Designing a nanobody against a bacterial sulfur carrier

How can a binder cover a surface that mixes oily side chains, charged lysines and a flexible, glycine-tipped tail? That is the problem posed by this site on the sulfur carrier subunit of bacterial molybdopterin synthase. All structures and changes in binding described here are predicted, and none is measured.

The target sequence is: MKIKVKYFLNFKKISGHSKEELFFKNEEVNVQDVFKVLNNKYQIEYKKVVSTGIVMVNNRSINQLKKENTILKDGDELIILPMISGG

The starting nanobody is: QVQLVESGGGLAKPGGSLRLSCVATGTISSDTLMGWYRQAPGKDRELVAEILSSGETDYADSVKGRFTISRDDAKNAVYLQMSDLKSEDTAVYYCNILVFHRSGGDLTLDEYWGQGTRVTVSS

The two are predicted to dock like this:
Amino acid sequence: MKIKVKYFLNFKKISGHSKEELFFKNEEVNVQDVFKVLNNKYQIEYKKVVSTGIVMVNNRSINQLKKENTILKDGDELIILPMISGG
Amino acid sequence: QVQLVESGGGLAKPGGSLRLSCVATGTISSDTLMGWYRQAPGKDRELVAEILSSGETDYADSVKGRFTISRDDAKNAVYLQMSDLKSEDTAVYYCNILVFHRSGGDLTLDEYWGQGTRVTVSS
């Protein structure tokens, strides 16, 4: 299973990438599984990201899905952004 | 319908300058991430610069110190000031805007791309 990760702004510096493809052999992968890899590689912790930024799967925030338990499909895109504010 | 209109591309000599502009038509929120990407012939599209509604920016290493991104939310516009141009900067430049929609506790994302503006740097 291939999951795409896009990093913006400070997350690009932390990871060293603007985007990256992660490969999982598991038949079922959720957001928590992806963050386990990101934490292992870059010390990007799920709790810190959601407290200071936004996590999206494709075009929807995980807060309106199942958060860390959101199930991913092959080719899905996980987006990590700093907090976006109007104006 | 949101449409992005780029302008300001053209021919420049090495060491020269160009200013790209991108204006969104229609109504968009200021809750956006705006950016410029470029694609040289035979290469993948790559990020050049991006700017958040907070004013926070990021740049590709190859353009740091030479290019400056800015935005004007009153005009729904994003700009790229390119200075000290090099032949390696020759590409089609694309405007990209991510628009975040907040409704009833939901957050969704729309992504828009311009048709591109050509920049050629040659002696």
């Amino acid at each position: 299973m291939k999951i795409k990760v896009k990093y913006f702004l400070n997350f690009k510096k932390i990871s060293g990438h603007s985007k990256e493809e992660l490969f999982f052999k598991n038949e079922e992968v959720n957001v928590q599984d992806v963050f386990k890899v990101l934490n292992n590689k870059y010390q990007i912790e799920y709790k810190k990201v959601v407290s200071t930024g936004i996590v999206m799967v494709n075009n929807r925030s995980i807060n309106q899905l199942k958060k860390e338990n959101t199930i991913l499909k092959d080719g899905d895109e996980l987006i990590i952004l700093p907090m976006i504010s109007g104006g | 319908q949101v449409q992005l209109v780029e302008s300001g591309g053209g021919l420049a000599k090495p060491g020269g300058s160009l200013r790209l502009s991108c204006v969104a038509t229609g109504t968009i929120s200021s809750d956006t991430l705006m950016g410029w990407y470029r694609q040289a012939p035979g290469k993948d599209r790559e990020l050049v610069a991006e700017i958040l509604s907070s004013g926070e920016t990021d740049y590709a290493d190859s353009v740091k110190g030479r290019f400056t991104i800015s935005r004007d939310d009153a005009k729904n516009a994003v700009y790229l000031q390119m200075s000290d141009l090099k032949s390696e900067d020759t590409a089609v430049y694309y405007c990209n805007i991510l628009v975040f929609h907040r409704s009833g506790g939901d957050l969704t994302l729309d992504e828009y791309w311009g048709q591109g503006t050509r920049v050629t740097v040659s002696s």

Residues are numbered sequentially along each chain, not by an antibody scheme. Every mutation is in the binder, and each variant is built from and compared with the best design so far, initially the starting nanobody.

Binder L52 in CDR2 rests against target L9 and I84, and D106 in CDR3 against target Q64. Do L52N and D106E disrupt association with the target? Yes, predicted association is disrupted. No reliable bound structure emerges. Polar asparagine may suit those oily neighbors poorly, though either mutation could be responsible.

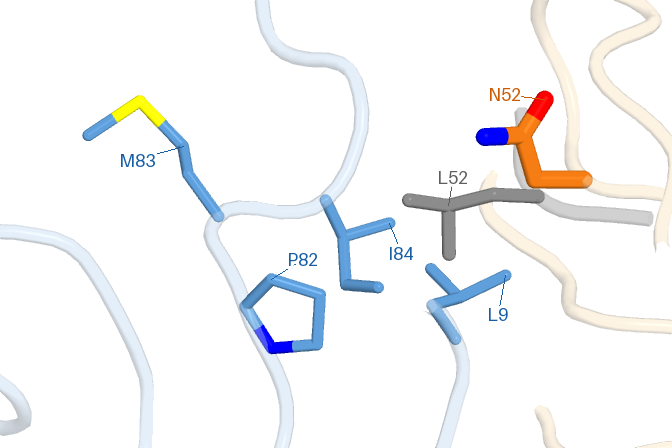
L52N near target L9, P82, M83 and I84, with the old side chain gray, the new one orange and target residues blue. Each close-up shows one of several predicted models, with close polar atoms joined by dashes; only those that persist from model to model count as bonds in the text.

In CDR3, R102 hydrogen-bonds to the backbone of target I84, L107 contacts target I54, M56, S61 and Q64, and L109 meets target M56 and N59. Do R102E, L107N and L109F reduce affinity? Yes, they reduce predicted affinity, and the binder's placement becomes uncertain. Reversed charge, lost hydrophobic surface and added bulk are all plausible causes.

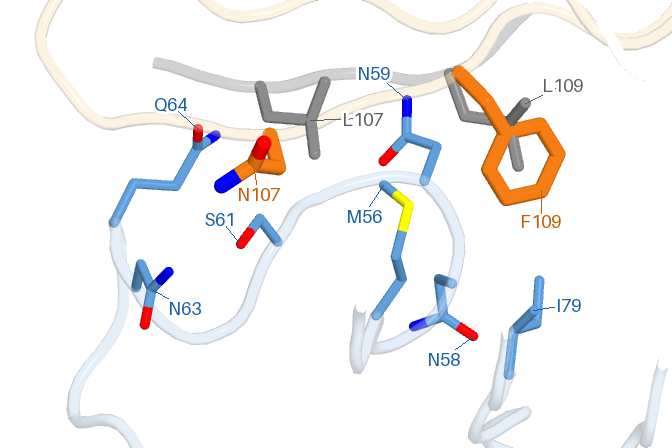
L107N and L109F laid onto the earlier design's pose, near target M56, N59, S61 and Q64.

Binder L98 in CDR3 lies against target F8. Is binding diminished in the L98Y variant? No, predicted binding is about the same, and leucine stays. Tyrosine keeps the F8 contact and hydrogen-bonds to target K6, but binder D58 loses touch with target L9, perhaps canceling the gain.

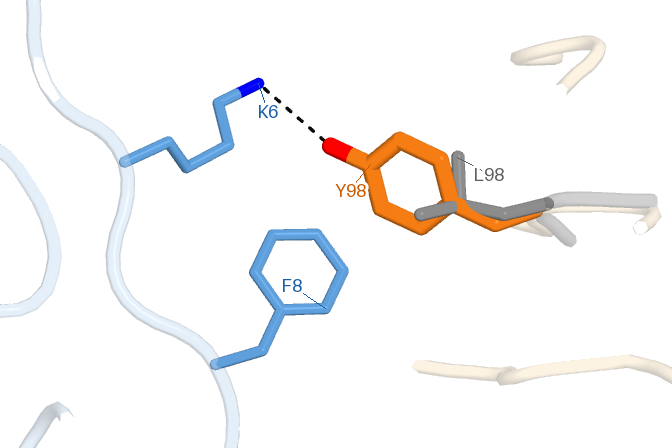
L98Y beside target K6 and F8.

In CDR1, S30 has no steady partner and D31 grazes the target's tail, while E50 in CDR2 touches target L9 and hydrogen-bonds to its backbone. Do S30N, D31P and E50D disrupt association? Yes, in the prediction they do, leaving no trustworthy complex. Aspartate may fall short of L9, or proline may distort the loop.

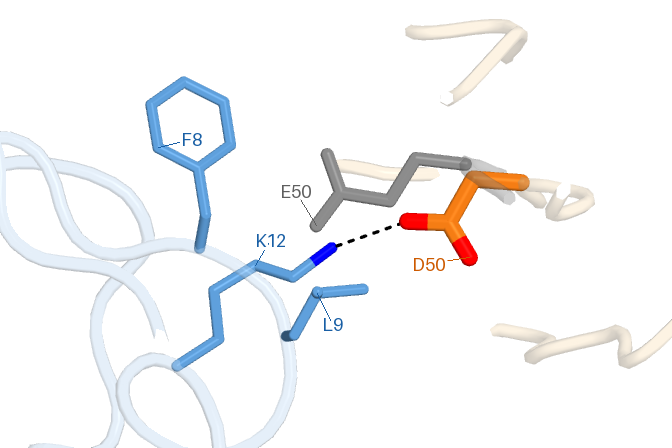
E50D near target F8, L9 and K12.

Binder E56 in CDR2 brushes target L9, and L98 covers target F8. Do E56D and L98Q reduce affinity? Yes, computed affinity drops, and the binding mode is unresolved. Glutamine may be a poorer partner for an aromatic ring than leucine or tyrosine, but its effect is not isolated.

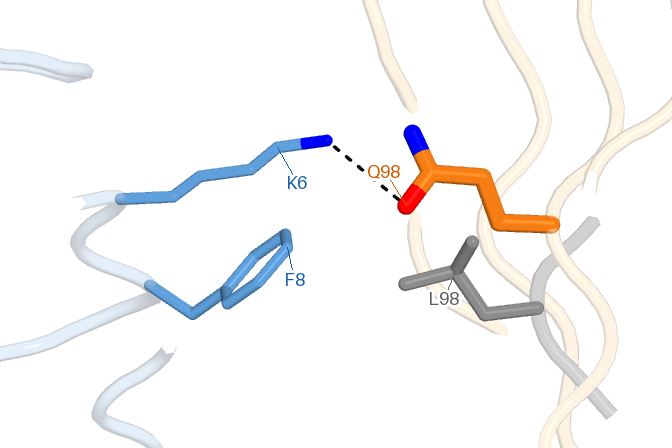
L98Q beside target K6 and F8.

Binder E111 in CDR3 makes only faint contact with target K6. Is binding diminished in the E111W variant? Yes, predicted binding is diminished. Without a dependable structure the reason is a guess: tryptophan removes a negative charge near the lysine and may be too large.

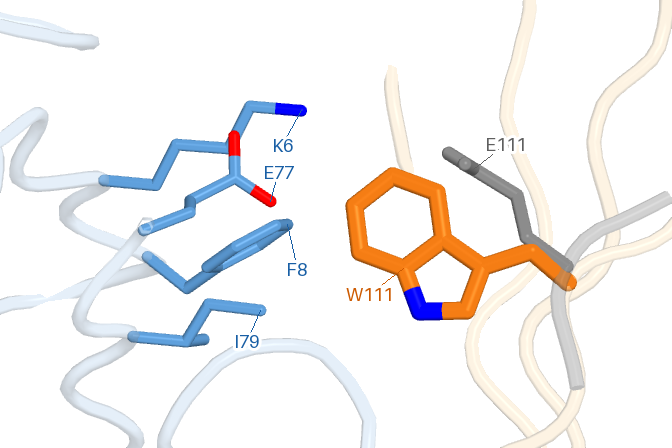
E111W near target K6, F8, E77 and I79.

Binder E50 bonds to the backbone of target L9, and D106 touches target Q64. Do E50D and D106T disrupt association? Yes, modelled association is disrupted, again with no clear placement. E50D has now appeared in two weaker variants, suggesting that glutamate's reach matters, although it is never tested alone.

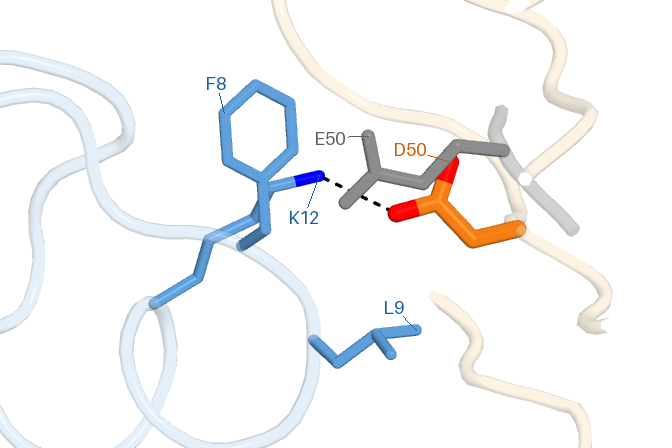
E50D with target F8, L9 and K12.

Binder S30 has no lasting contact, while S53 in CDR2 hydrogen-bonds to the backbone of target S85. Do S30R and S53T reduce affinity? No, they leave predicted affinity roughly as is, and neither is kept. Arginine finds no steady partner, and threonine only skims target I84, so the serine's bond may contribute little.

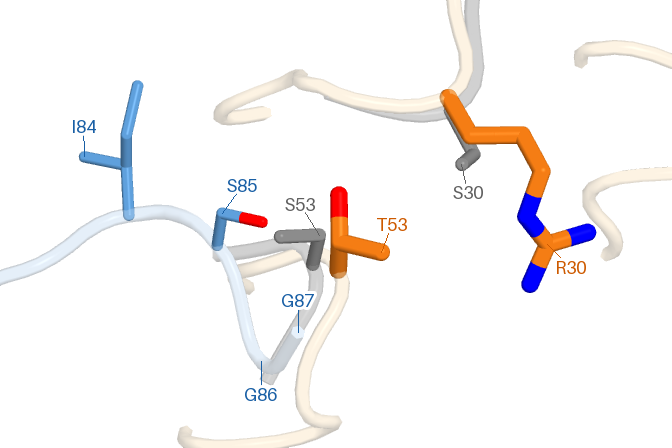
S53T and S30R near target I84, S85, G86 and G87.

Binder D31 lightly touches target I84, S85 and G86. Is binding diminished in the D31E variant? No; predicted binding is enhanced, and this becomes the best design so far. Glutamate has longer reach but still only grazes I84 and S85, so the contacts do not explain the gain.

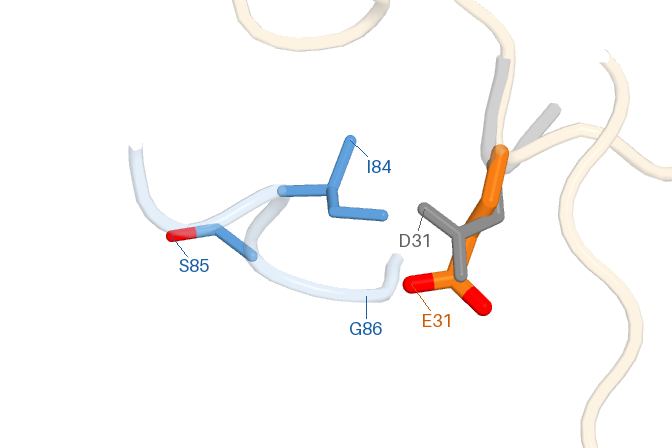
D31E beside target I84, S85 and G86.

Binder D58 in CDR2 touches target L9 and forms salt bridges with target K12 and K13. Does D58L disrupt association? No, predicted association is greatly promoted, and L58 is carried forward. Leucine nestles against L9 and K12, while binder E50 gains contact with K12 and framework Y37 hydrogen-bonds to it. Lysine has a long hydrocarbon stem, and covering it along with L9 probably outweighs exposed salt bridges.

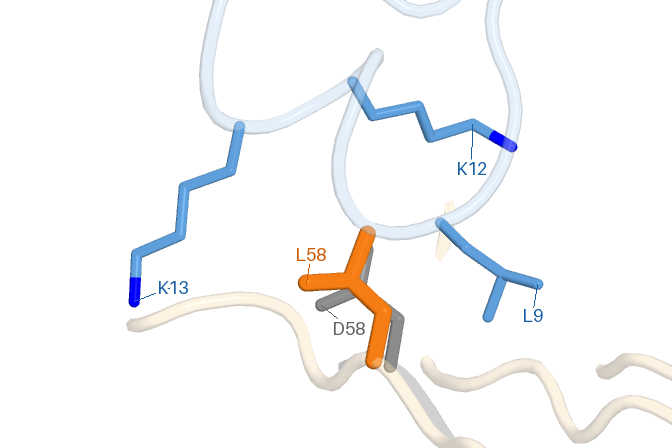
D58L with target L9, K12 and K13.

Binder S53 now hydrogen-bonds to the backbone of target I84, T57 in CDR2 brushes target L9, and L109 contacts target M56 and N59. Do S53D, T57I and L109M reduce affinity? No, they raise predicted affinity, and all are kept. Aspartate hydrogen-bonds to both backbone and side chain of target S85, while I57 remains peripheral. Flexible methionine retains M56 and a backbone bond to N59 and reaches target I79. Binder E31 trades a bond to S85 for contact with target G86. Better tail bonding or hydrophobic fit could account for the gain.

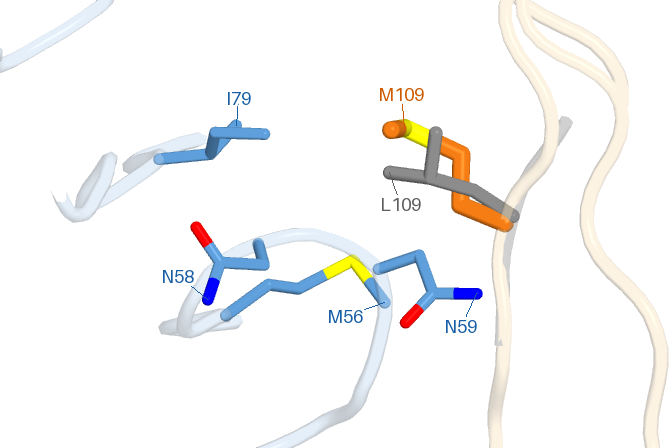
L109M near target M56, N58, N59 and I79.

Binder L58 sits against target L9 and K12. Is binding diminished in the L58D variant? Yes, predicted binding is sharply diminished. Aspartate still touches L9 and forms a salt bridge with target K13, but both it and binder E50 lose their snug contact with K12. This supports the inference that covering K12 matters more than a charge at this position.

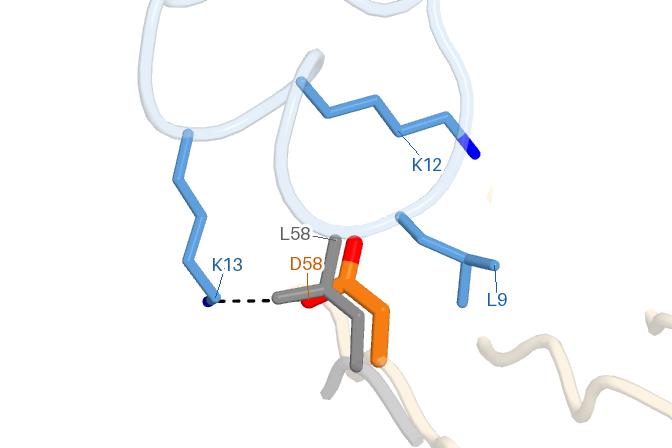
L58D with target L9, K12 and K13.

Binder T32 in CDR1 has no stable partner, and S54 in CDR2 just reaches target S85. Do T32N and S54T disrupt association? No, computed association is promoted, and both join the best design so far. N32 remains without a partner, T54 settles against target I84 and S85, and binder L52 gains contact with target P82. Threonine's extra methyl group may help, though N32 could act by shaping its loop.

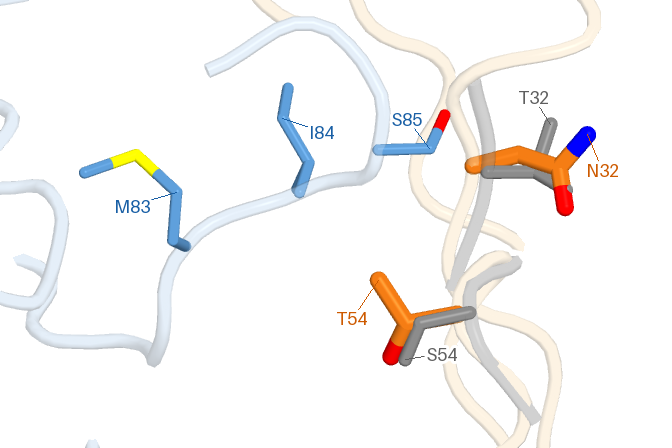
S54T and T32N near target M83, I84 and S85.

Binder I57 only skims target L9. Does I57R reduce affinity? No, it leaves predicted affinity about where it is, and isoleucine stays. Arginine makes equally slight contact, suggesting that this side chain points mostly into solvent.

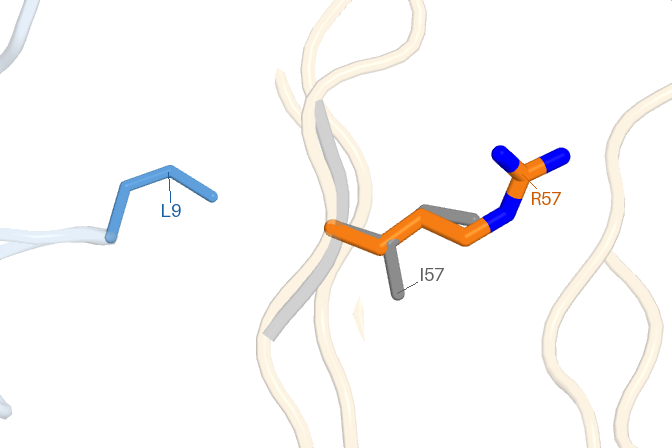
I57R beside target L9.

Binder E56 now rests against target L9 and P82. Is binding diminished in the E56Y variant? Yes, modelled binding falls steeply. Tyrosine keeps L9 but loses P82, as does binder L52, and binder D53 loses its packing and backbone bond with target S85. The ring seems to displace CDR2 from the tail.

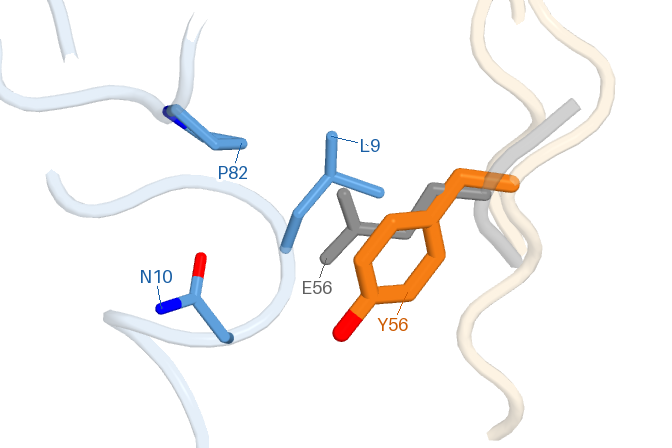
E56Y near target L9, N10 and P82.

Binder F100 in CDR3 spans target M56, L81 and I84. Does F100V disrupt association? Yes, predicted association is severely disrupted. Valine reaches only I84. Neighbors rearrange, with binder L98 picking up L81, but binder L52, D53 and T54 each lose a contact along the tail. Valine is probably too small to fill this hydrophobic patch.

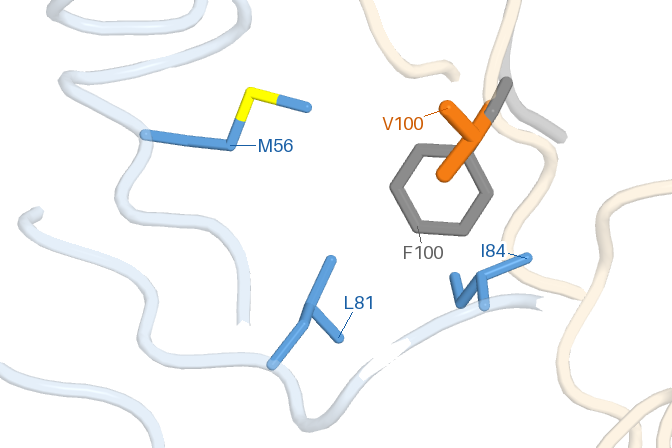
F100V with target M56, L81 and I84.

Binder R102 now touches target G86 and bonds to the backbone of G87, while L107 contacts target I54, S61, Q64 and I84. Do R102K and L107I reduce affinity? Yes, they reduce predicted affinity. Lysine shifts to target I84 and the backbone of S85 and G86, and binder E31 loses its bond to G86. Isoleucine keeps I54 and the backbone hydrogen bonds but no longer fits against S61 or I84. Either the shifted grip on the tail or the altered branching could be responsible.

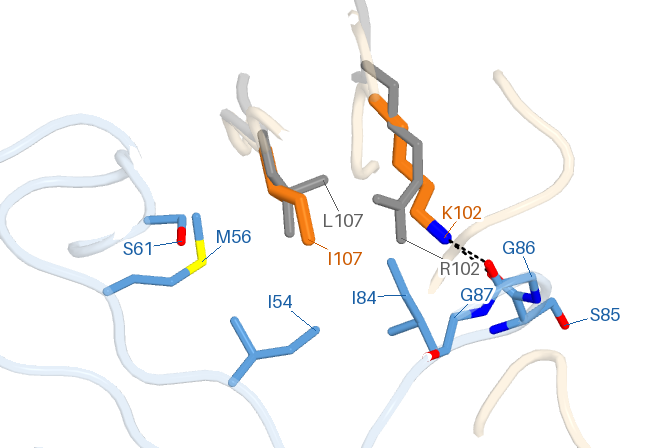
L107I and R102K near target I54, S61, I84, S85, G86 and G87.

The best design overall carries D31E, T32N, S53D, S54T, T57I, D58L and L109M. It is predicted to bind far better than the starting nanobody, through a confidently modelled interface.

Its sequence is: QVQLVESGGGLAKPGGSLRLSCVATGTISSENLMGWYRQAPGKDRELVAEILDTGEILYADSVKGRFTISRDDAKNAVYLQMSDLKSEDTAVYYCNILVFHRSGGDLTMDEYWGQGTRVTVSS

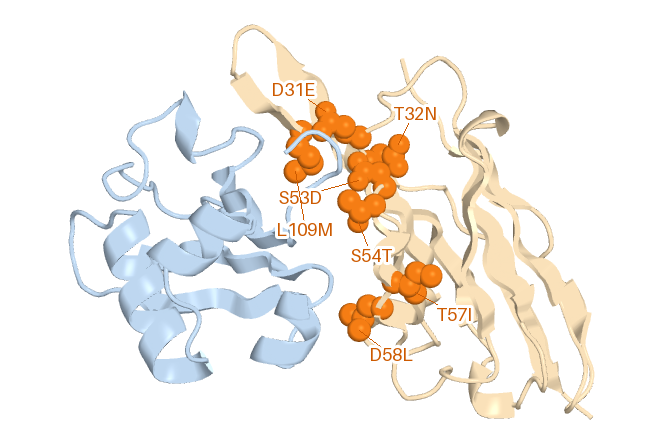
The whole final complex, with the target pale blue, the binder pale orange and side chains that differ from the start as orange spheres.

What does this target want from a binder? The predictions most clearly favor a large hydrophobic side chain at binder position 100, such as phenylalanine over target M56, L81 and I84, and leucine at 58 against target L9 and K12. Binder Y37 and E50 supply that lysine's polar partners. Target F8 accepts leucine or tyrosine at binder position 98, while binder L107 and M109 combine hydrophobic contact with backbone bonds to target S61 and N59.

At the target's tail, the favored binder residues are E31, D53 and R102 for hydrogen bonds and T54 for close contact, though only E31 is tested alone. Binder position 57 appears permissive. The predictions argue against aspartate at 58, valine at 100, and bulky aromatics in place of E56 or E111, which pairs with target K6 in the final model. With less certainty, they discourage shortening E50 or making L52, L98 or L107 polar.